Nanobody swaps against an IS1595 family transposase

The target, an IS1595 family transposase from Alphaproteobacteria: MSVLSKPYFHDEEAAFAFVEGIIWNGEPSCPHCGVVGRAYALKNVRSKPSKKHPEGVVRHGLKKCGACRGQFTVRKGTIFEESHLEMHKWLQAIYLMCASKKGISALQLQRTLEVQYNTAWFLAHRIREAMRSG

The starting binder, a nanobody of 118 residues: QVQLVESGGGLVQPGGSLRLSCVDSRSFFIIATMNWYRQAPGKERELVAALAPDGRTDYADSVKGRFTISRDNAKNTVYLQMRDLKPEDTAVYYCNLDFKALGASGPWGQGTQVTVSS

Co-folded model of the target and the binder:
């Protein structure tokens, strides 16, 4: 079974759980007020209806802080900030860039992930910056 | 809660060998740099060996040629094979995952004691 067959590379809920396990290690930190361990999951939440999606879009990984009542996901305050790309595609991009001895171009990411070039460039740039600041 | 579990430490004579293991139950190894650190009493923790997701390795000069880092992805295990051990290798050895691409400092293990008797 190939490495990329792991559920968190293809299933959005599994991808959020994977990232949450790494960043929060079981105790979500509220990015609004800083309180740890008081957030709870909101399930079956959808975005507001739109012309393109009259039923709304599933809001994966949504939490609500028990202290300040703000809502957030693991995207807030992380490498994923302000990105709408699916988390499982983010993880594929990270894996491909980390596992390549020679690097991988934005064009190769575009082709592999089936995303727009500007998205692939953004992913590559942000991932490279994160790996450099370490 | 995620924990890394180190094992394989012990008391060994100079010139001996040990193989340390570090197990990660959640398969986080795929996108992490895997590190072994050590800390002797009264000293700062120092990096001993690193294994990147692409298979590149890096070693402290003091252990080059004697220590080998490797992994078994099927068992979610990283190894540190230590050969030709010296009294100055005496320390607590820790494994650590570094998720630089996520901007996250990953979990640490509890450590395993290695003692090389003179």
């Amino acid at each position: 079974m190939s490495v990329l067959s792991k559920p968190y590379f293809h299933d959005e809920e599994a991808a959020f759980a994977f990232v949450e396990g790494i960043i929060w290690n079981g105790e979500p930190s509220c990015p609004h007020c800083g309180v740890v361990g008081r957030a709870y999951a909101l399930k079956n939440v959808r975005s507001k209806p739109s012309k393109k999606h009259p039923e709304g879009v599933v809001r994966h990984g949504l939490k609500k802080c028990g202290a300040c009542r703000g809502q957030f996901t693991v995207r807030k305050g992380t490498i994923f900030e302000e990105s709408h790309l699916e988390m499982h595609k983010w993880l594929q991009a990270i894996y491909l860039m980390c596992a390549s001895k020679k690097g991988i171009s934005a064009l190769q990411l575009q082709r592999t992930l089936e995303v727009q070039y500007n998205t692939a460039w953004f992913l590559a740039h942000r991932i490279r910056e994160a790996m450099r600041s370490g | 809660q995620v924990q890394l579990v180190e094992s394989g430490g012990g008391l060994v004579q100079p010139g001996g060998s040990l193989r340390l293991s570090c197990v990660d139950s959640r398969s986080f190894f795929i996108i992490a740099t895997m590190n072994w650190y050590r800390q002797a009493p009264g000293k700062e923790r120092e990096l001993v060996a690193a294994l990147a997701p692409d298979g590149r390795t890096d070693y402290a000069d003091s252990v080059k040629g004697r220590f080998t880092i490797s992994r078994d992805n099927a068992k979610n295990t990283v190894y540190l094979q230590m050969r030709d051990l010296k009294p100055e290798d005496t320390a607590v050895y820790y494994c650590n995952l570094d998720f630089k691409a996520l901007g996250a400092s990953g979990p640490w293990g509890q450590g395993t004691q290695v003692t090389v008797s003179s």

The site is largely helical and hydrophobic. With each chain numbered sequentially, the binder's CDR1 loop covers target V3, F9, F18, I22, I94 and Y95, CDR2 meets target C98, A99 and K101, and CDR3 reaches target I22, F80 and M131. All structures and binding effects here are computed, and only experiments could confirm them. Each candidate is compared with the parent sequence, the best design up to that point.

1. Binder L102 in CDR3 rests against target I22 and F80. What does L102G do? Result: The swap is predicted to be strongly deleterious, and the parent sequence stays. The candidate cannot be placed reliably on the target. Glycine has no side chain, so the swap probably removes a hydrophobic anchor and may also loosen the loop.

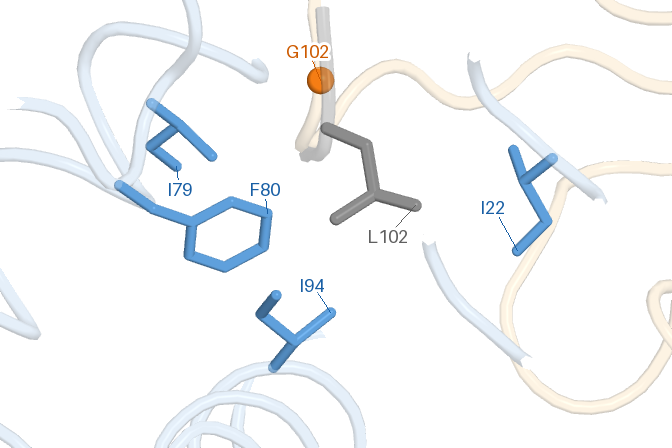
L102G is overlaid on the parent's pose, with the old side chain in gray, the new residue in orange, and target I22, I79, F80 and I94 in blue. Only one of the repeated predictions is pictured each time, with dashes for its possible hydrogen bonds; some don't hold up in repeat predictions, and the text doesn't count them.

2. Binder F28 in CDR1 touches target F18 and I22, while G103 in CDR3 has no stable partner. How do F28Y and G103L fare together? Result: The pair is predicted to be beneficial and enters the parent sequence. Y28 keeps both contacts, L103 reaches target A130, and binder S27 gains hydrogen bonds to target K6 and Y8. Added nonpolar contact or a better seated CDR1 could explain the gain, but neither swap can be credited alone.

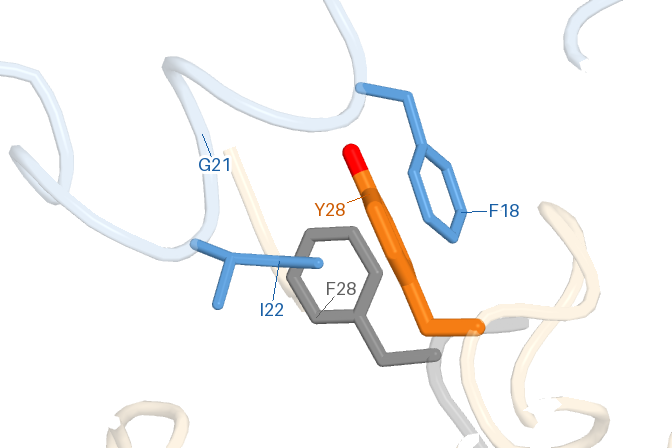
F28Y is shown beside target F18, G21 and I22.

3. In CDR1, binder Y28 lies on target F18 and I22, and I30 on target V3, K6, F9 and Y95. What follows from Y28L with I30G? Result: This candidate is predicted to be highly deleterious and is dropped. L28 retains only target F18, G30 merely grazes target Y95, C98 and A99, and binder Q1, V2 and S27 lose interactions. Smaller residues probably leave this hydrophobic surface poorly covered, though their effects cannot be separated.

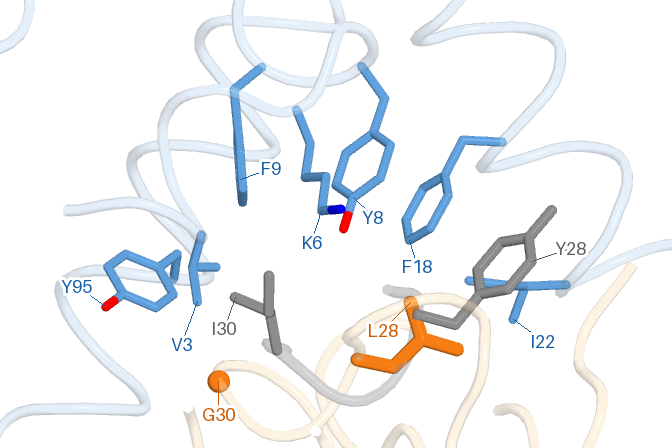
Y28L and I30G appear with target V3, K6, Y8, F9, F18, I22 and Y95.

4. Binder A101 in CDR3 sits against target I94 and M131. What is the effect of A101L? Result: A strongly deleterious effect is predicted, so alanine remains. L101 adds target I127 and A130 to its contacts, but binder L103 loses its hold on A130. The larger side chain seems to crowd its neighbor out of a limited space.

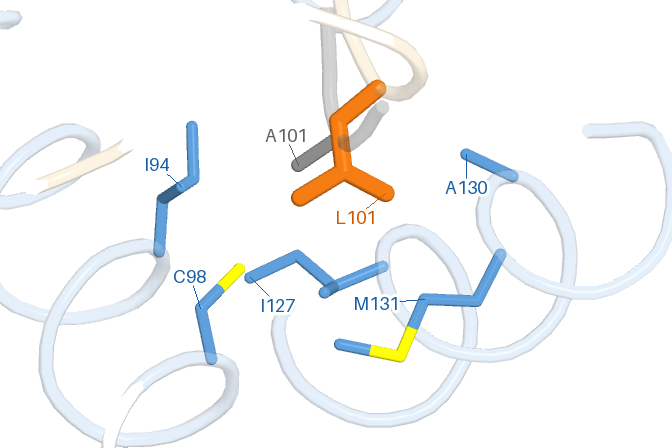
A101L is drawn among target I94, C98, I127, A130 and M131.

5. Binder D98 in CDR3 makes no lasting contact with the target. Does D98I matter? Result: It is predicted to be beneficial and is carried forward. I98 has no consistent partner either, so contacts do not explain the gain. An effect on the loop's shape is one possibility.

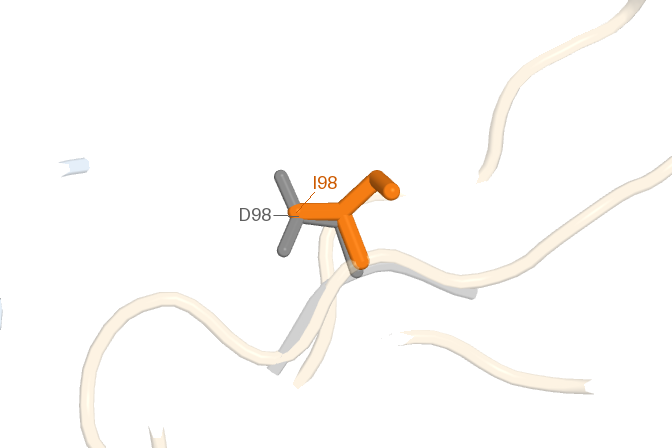
D98I is shown with no target residue near enough to draw.

6. Binder S27 in CDR1 touches and hydrogen-bonds to target K6, and has a backbone hydrogen bond to target Y8. How does S27M compare? Result: The swap is predicted to be neutral, and serine stays. M27 only brushes target V3, K6 and Y8, while binder I30 gains contact with Y8. That packing may offset the lost hydrogen bonds.

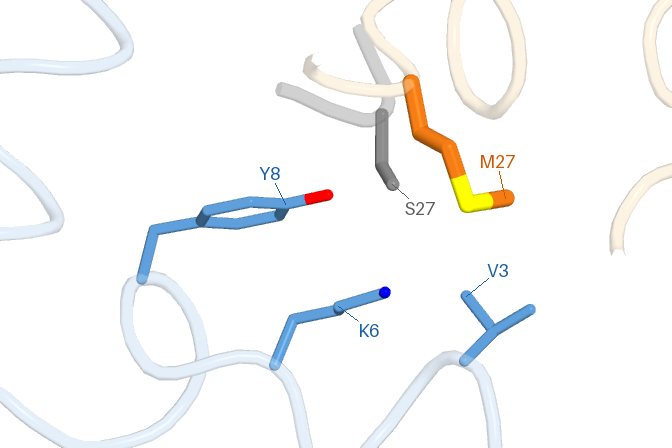
S27M appears next to target V3, K6 and Y8.

7. Binder D54 in CDR2 lies against target A99 and K101. What happens with D54L? Result: Leucine is predicted to be deleterious and is not adopted. It keeps both contacts and adds target S100. The likely cost is the loss of a negative charge beside the positive K101.

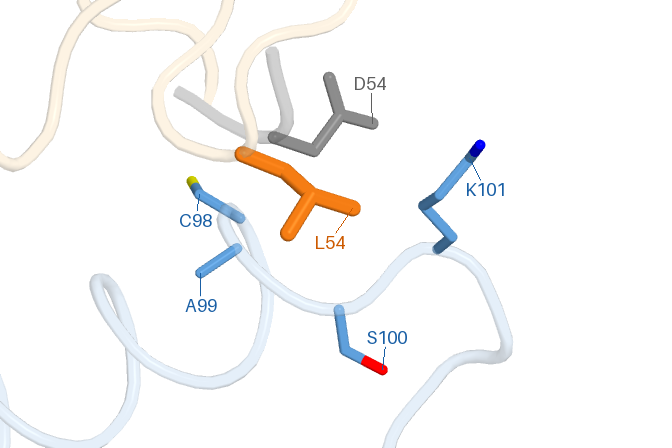
D54L is shown with target C98, A99, S100 and K101.

8. Binder I31 in CDR1 nestles among target F18, I94 and Y95. What does I31E bring? Result: The prediction is deleterious, leaving the parent sequence unchanged. E31 finds no stable contact and the binder shifts, bringing its F29 onto target Y8, F9 and F18 while its Q1, V2 and S27 lose contacts. The hydrophobic patch probably disfavors a buried charge.

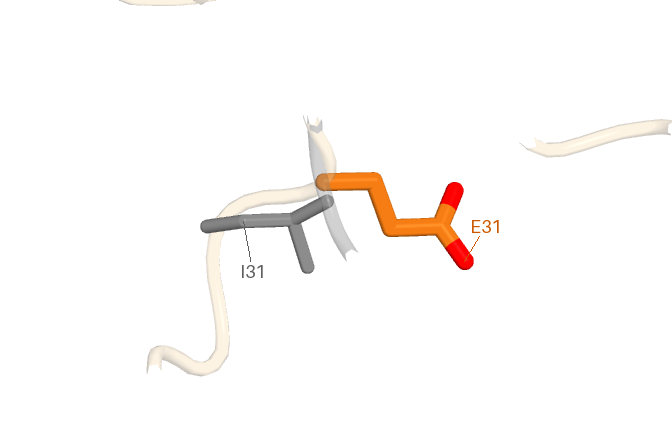
I31E is shown with the parent overlaid on the new pose and no target residue within drawing range.

9. Binder R26 in CDR1 only skims target Y8 and F18. How does the charge reversal R26E fare? Result: Predicted to be beneficial, it joins the parent sequence. E26 skims the same residues, while binder D54 regains a backbone-to-backbone hydrogen bond with target C98 that the starting design had. Glutamate might better suit a target rich in lysine and arginine, but the local contacts offer no explanation.

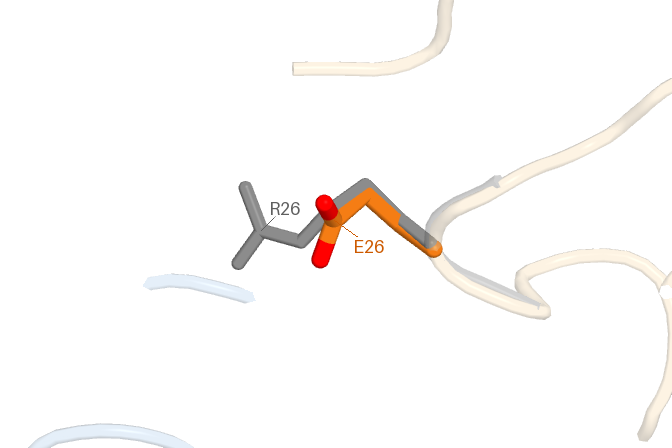
R26E is drawn without target residues, as none lies close enough.

10. Binder Y28 contacts target F18 and I22, and P53 in CDR2 contacts target C98. What comes of Y28I plus P53Y? Result: Together they are predicted to be strongly deleterious, and neither is kept. I28 trades target I22 for Y8, Y53 adds target M131, and binder A104 reaches target I23. Binder Q1 and S27 lose packing, and D54 loses its backbone hydrogen bond. Either the missing ring at 28 or the bulk at 53 could unsettle the fit.

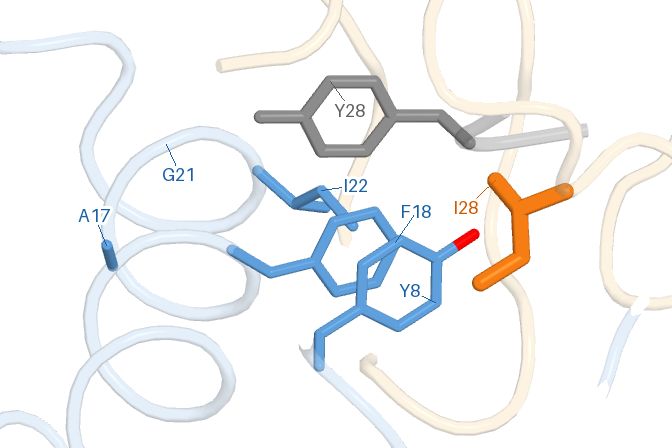
Y28I appears with target Y8, A17, F18, G21 and I22.

11. Binder A104 in CDR3 lightly touches target I22, while Y28 rests on target F18 and I22. What if Y28L is paired with A104Y? Result: The combination is predicted to be highly deleterious, so the parent sequence stands. Y104 meets target I22 and I23 and hydrogen-bonds to the I22 backbone, but L28 loses I22 and binder S27 loses its packing on target K6. Every candidate lacking a ring at 28 fares poorly, which suggests that the ring matters, although each carries a second swap.

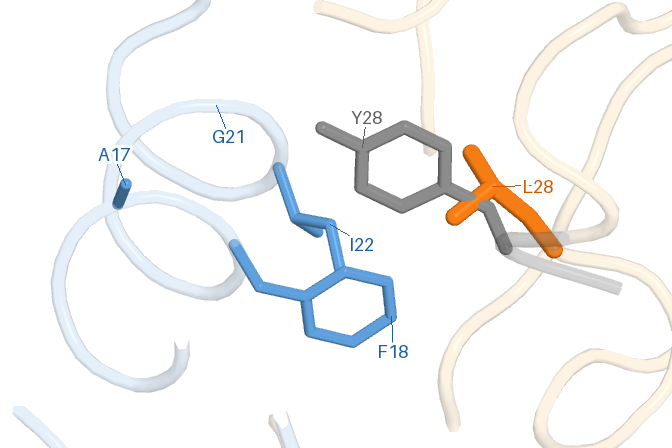
Y28L is shown against target A17, F18, G21 and I22.

12. Binder P53 sits on target C98. What does P53A change? Result: Alanine is predicted to be neutral, and proline is retained. A53 makes the same contact, suggesting that a small side chain suffices without proline's rigidity.

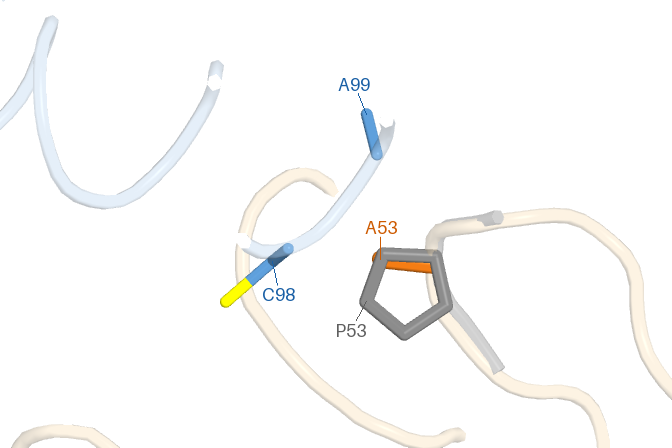
P53A is drawn beside target C98 and A99.

13. Binder I30 touches target V3, F9 and Y95, while D54 touches target A99 and K101 and bonds to the C98 backbone. How do I30R and D54W perform? Result: They are predicted to be strongly deleterious and are discarded. R30 loses target F9, W54 keeps the backbone bond but exchanges target A99 for S100, and binder S27 loses its links to target K6 and Y8. Charge on a hydrophobic patch, loss of the aspartate, or both may be responsible.

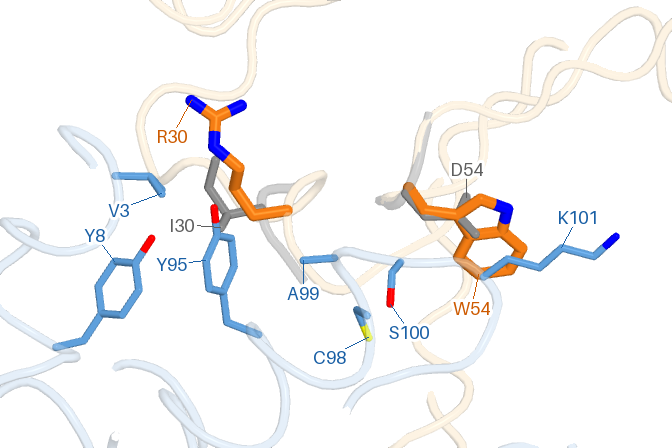
I30R and D54W appear with target V3, Y8, Y95 and C98 through K101.

14. In CDR3, binder F99 leans on target I22, which binder S105 just grazes. What is the effect of F99W with S105T? Result: The pair is predicted to be neutral and is not taken up. W99 still meets I22, and T105 has no regular contact. Either aromatic ring appears able to serve at 99.

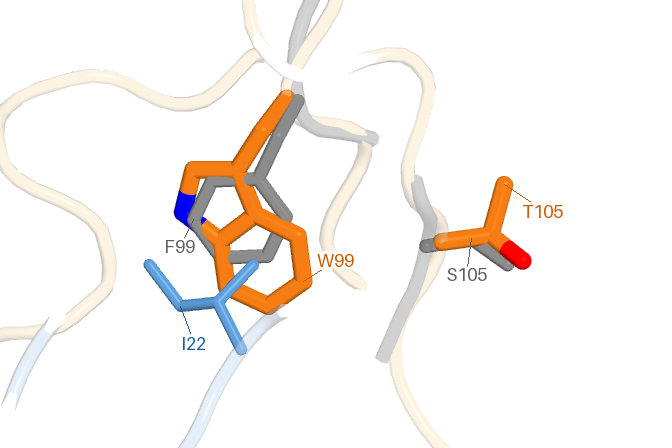
F99W and S105T are shown with target I22.

15. Binder P107 in CDR3 rests on target N25. How does P107R fare? Result: Arginine is predicted to be highly deleterious, so proline stays. R107 keeps that contact and hydrogen-bonds to the backbone of target I22, but binder S27 and K100 lose packing on target K6 and M131, respectively. Proline may support a loop shape that is worth more than the added bond.

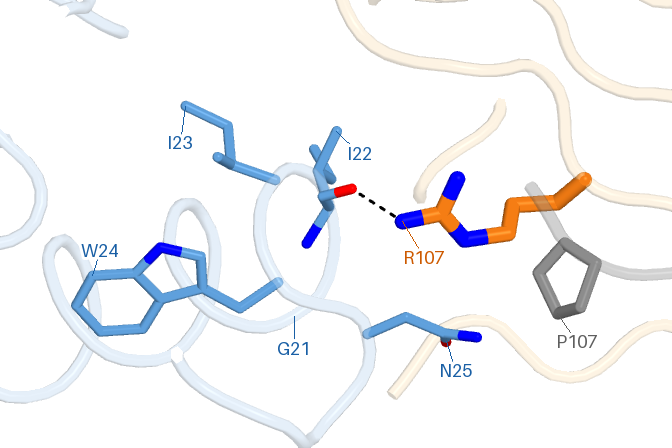
P107R is drawn alongside target G21 through N25.

The best design carries R26E, F28Y, D98I and G103L. It is predicted to be far better than the start, and its interface is modelled with confidence.

Its sequence: QVQLVESGGGLVQPGGSLRLSCVDSESYFIIATMNWYRQAPGKERELVAALAPDGRTDYADSVKGRFTISRDNAKNTVYLQMRDLKPEDTAVYYCNLIFKALLASGPWGQGTQVTVSS

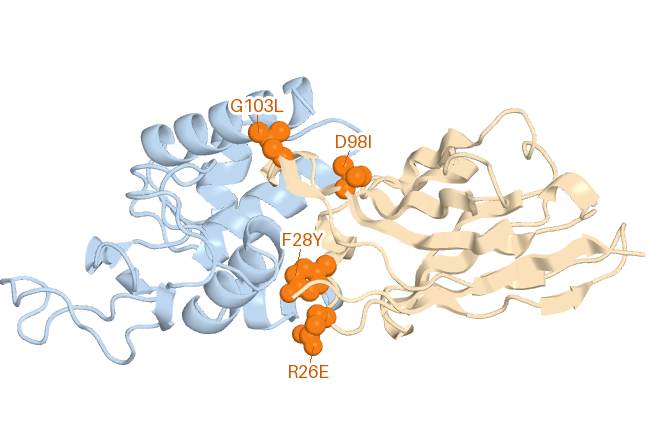
The final complex shows the target in pale blue and the binder in pale orange, with side chains that differ from the start as orange spheres.

Against this target, the predictions favor hydrophobic coverage by CDR1 and CDR3. In CDR1, that means isoleucine at 31 against target F18, I94 and Y95 and, judging from paired swaps, isoleucine at 30 and an aromatic ring at 28. In CDR3, it means leucine at 102 against target I22 and F80, a small residue at 101 and proline at 107, with either phenylalanine or tryptophan at 99 and possibly leucine at 103. In CDR2, proline or alanine serves at 53, and aspartate is preferred at 54 near target K101. Binder E26 and I98 are favored despite little direct contact.

The predictions disfavor removing the side chain at binder position 102, burying charge at 31, enlarging 101 or making 54 hydrophobic. They also warn against gaining a local contact at the expense of packing elsewhere in the interface.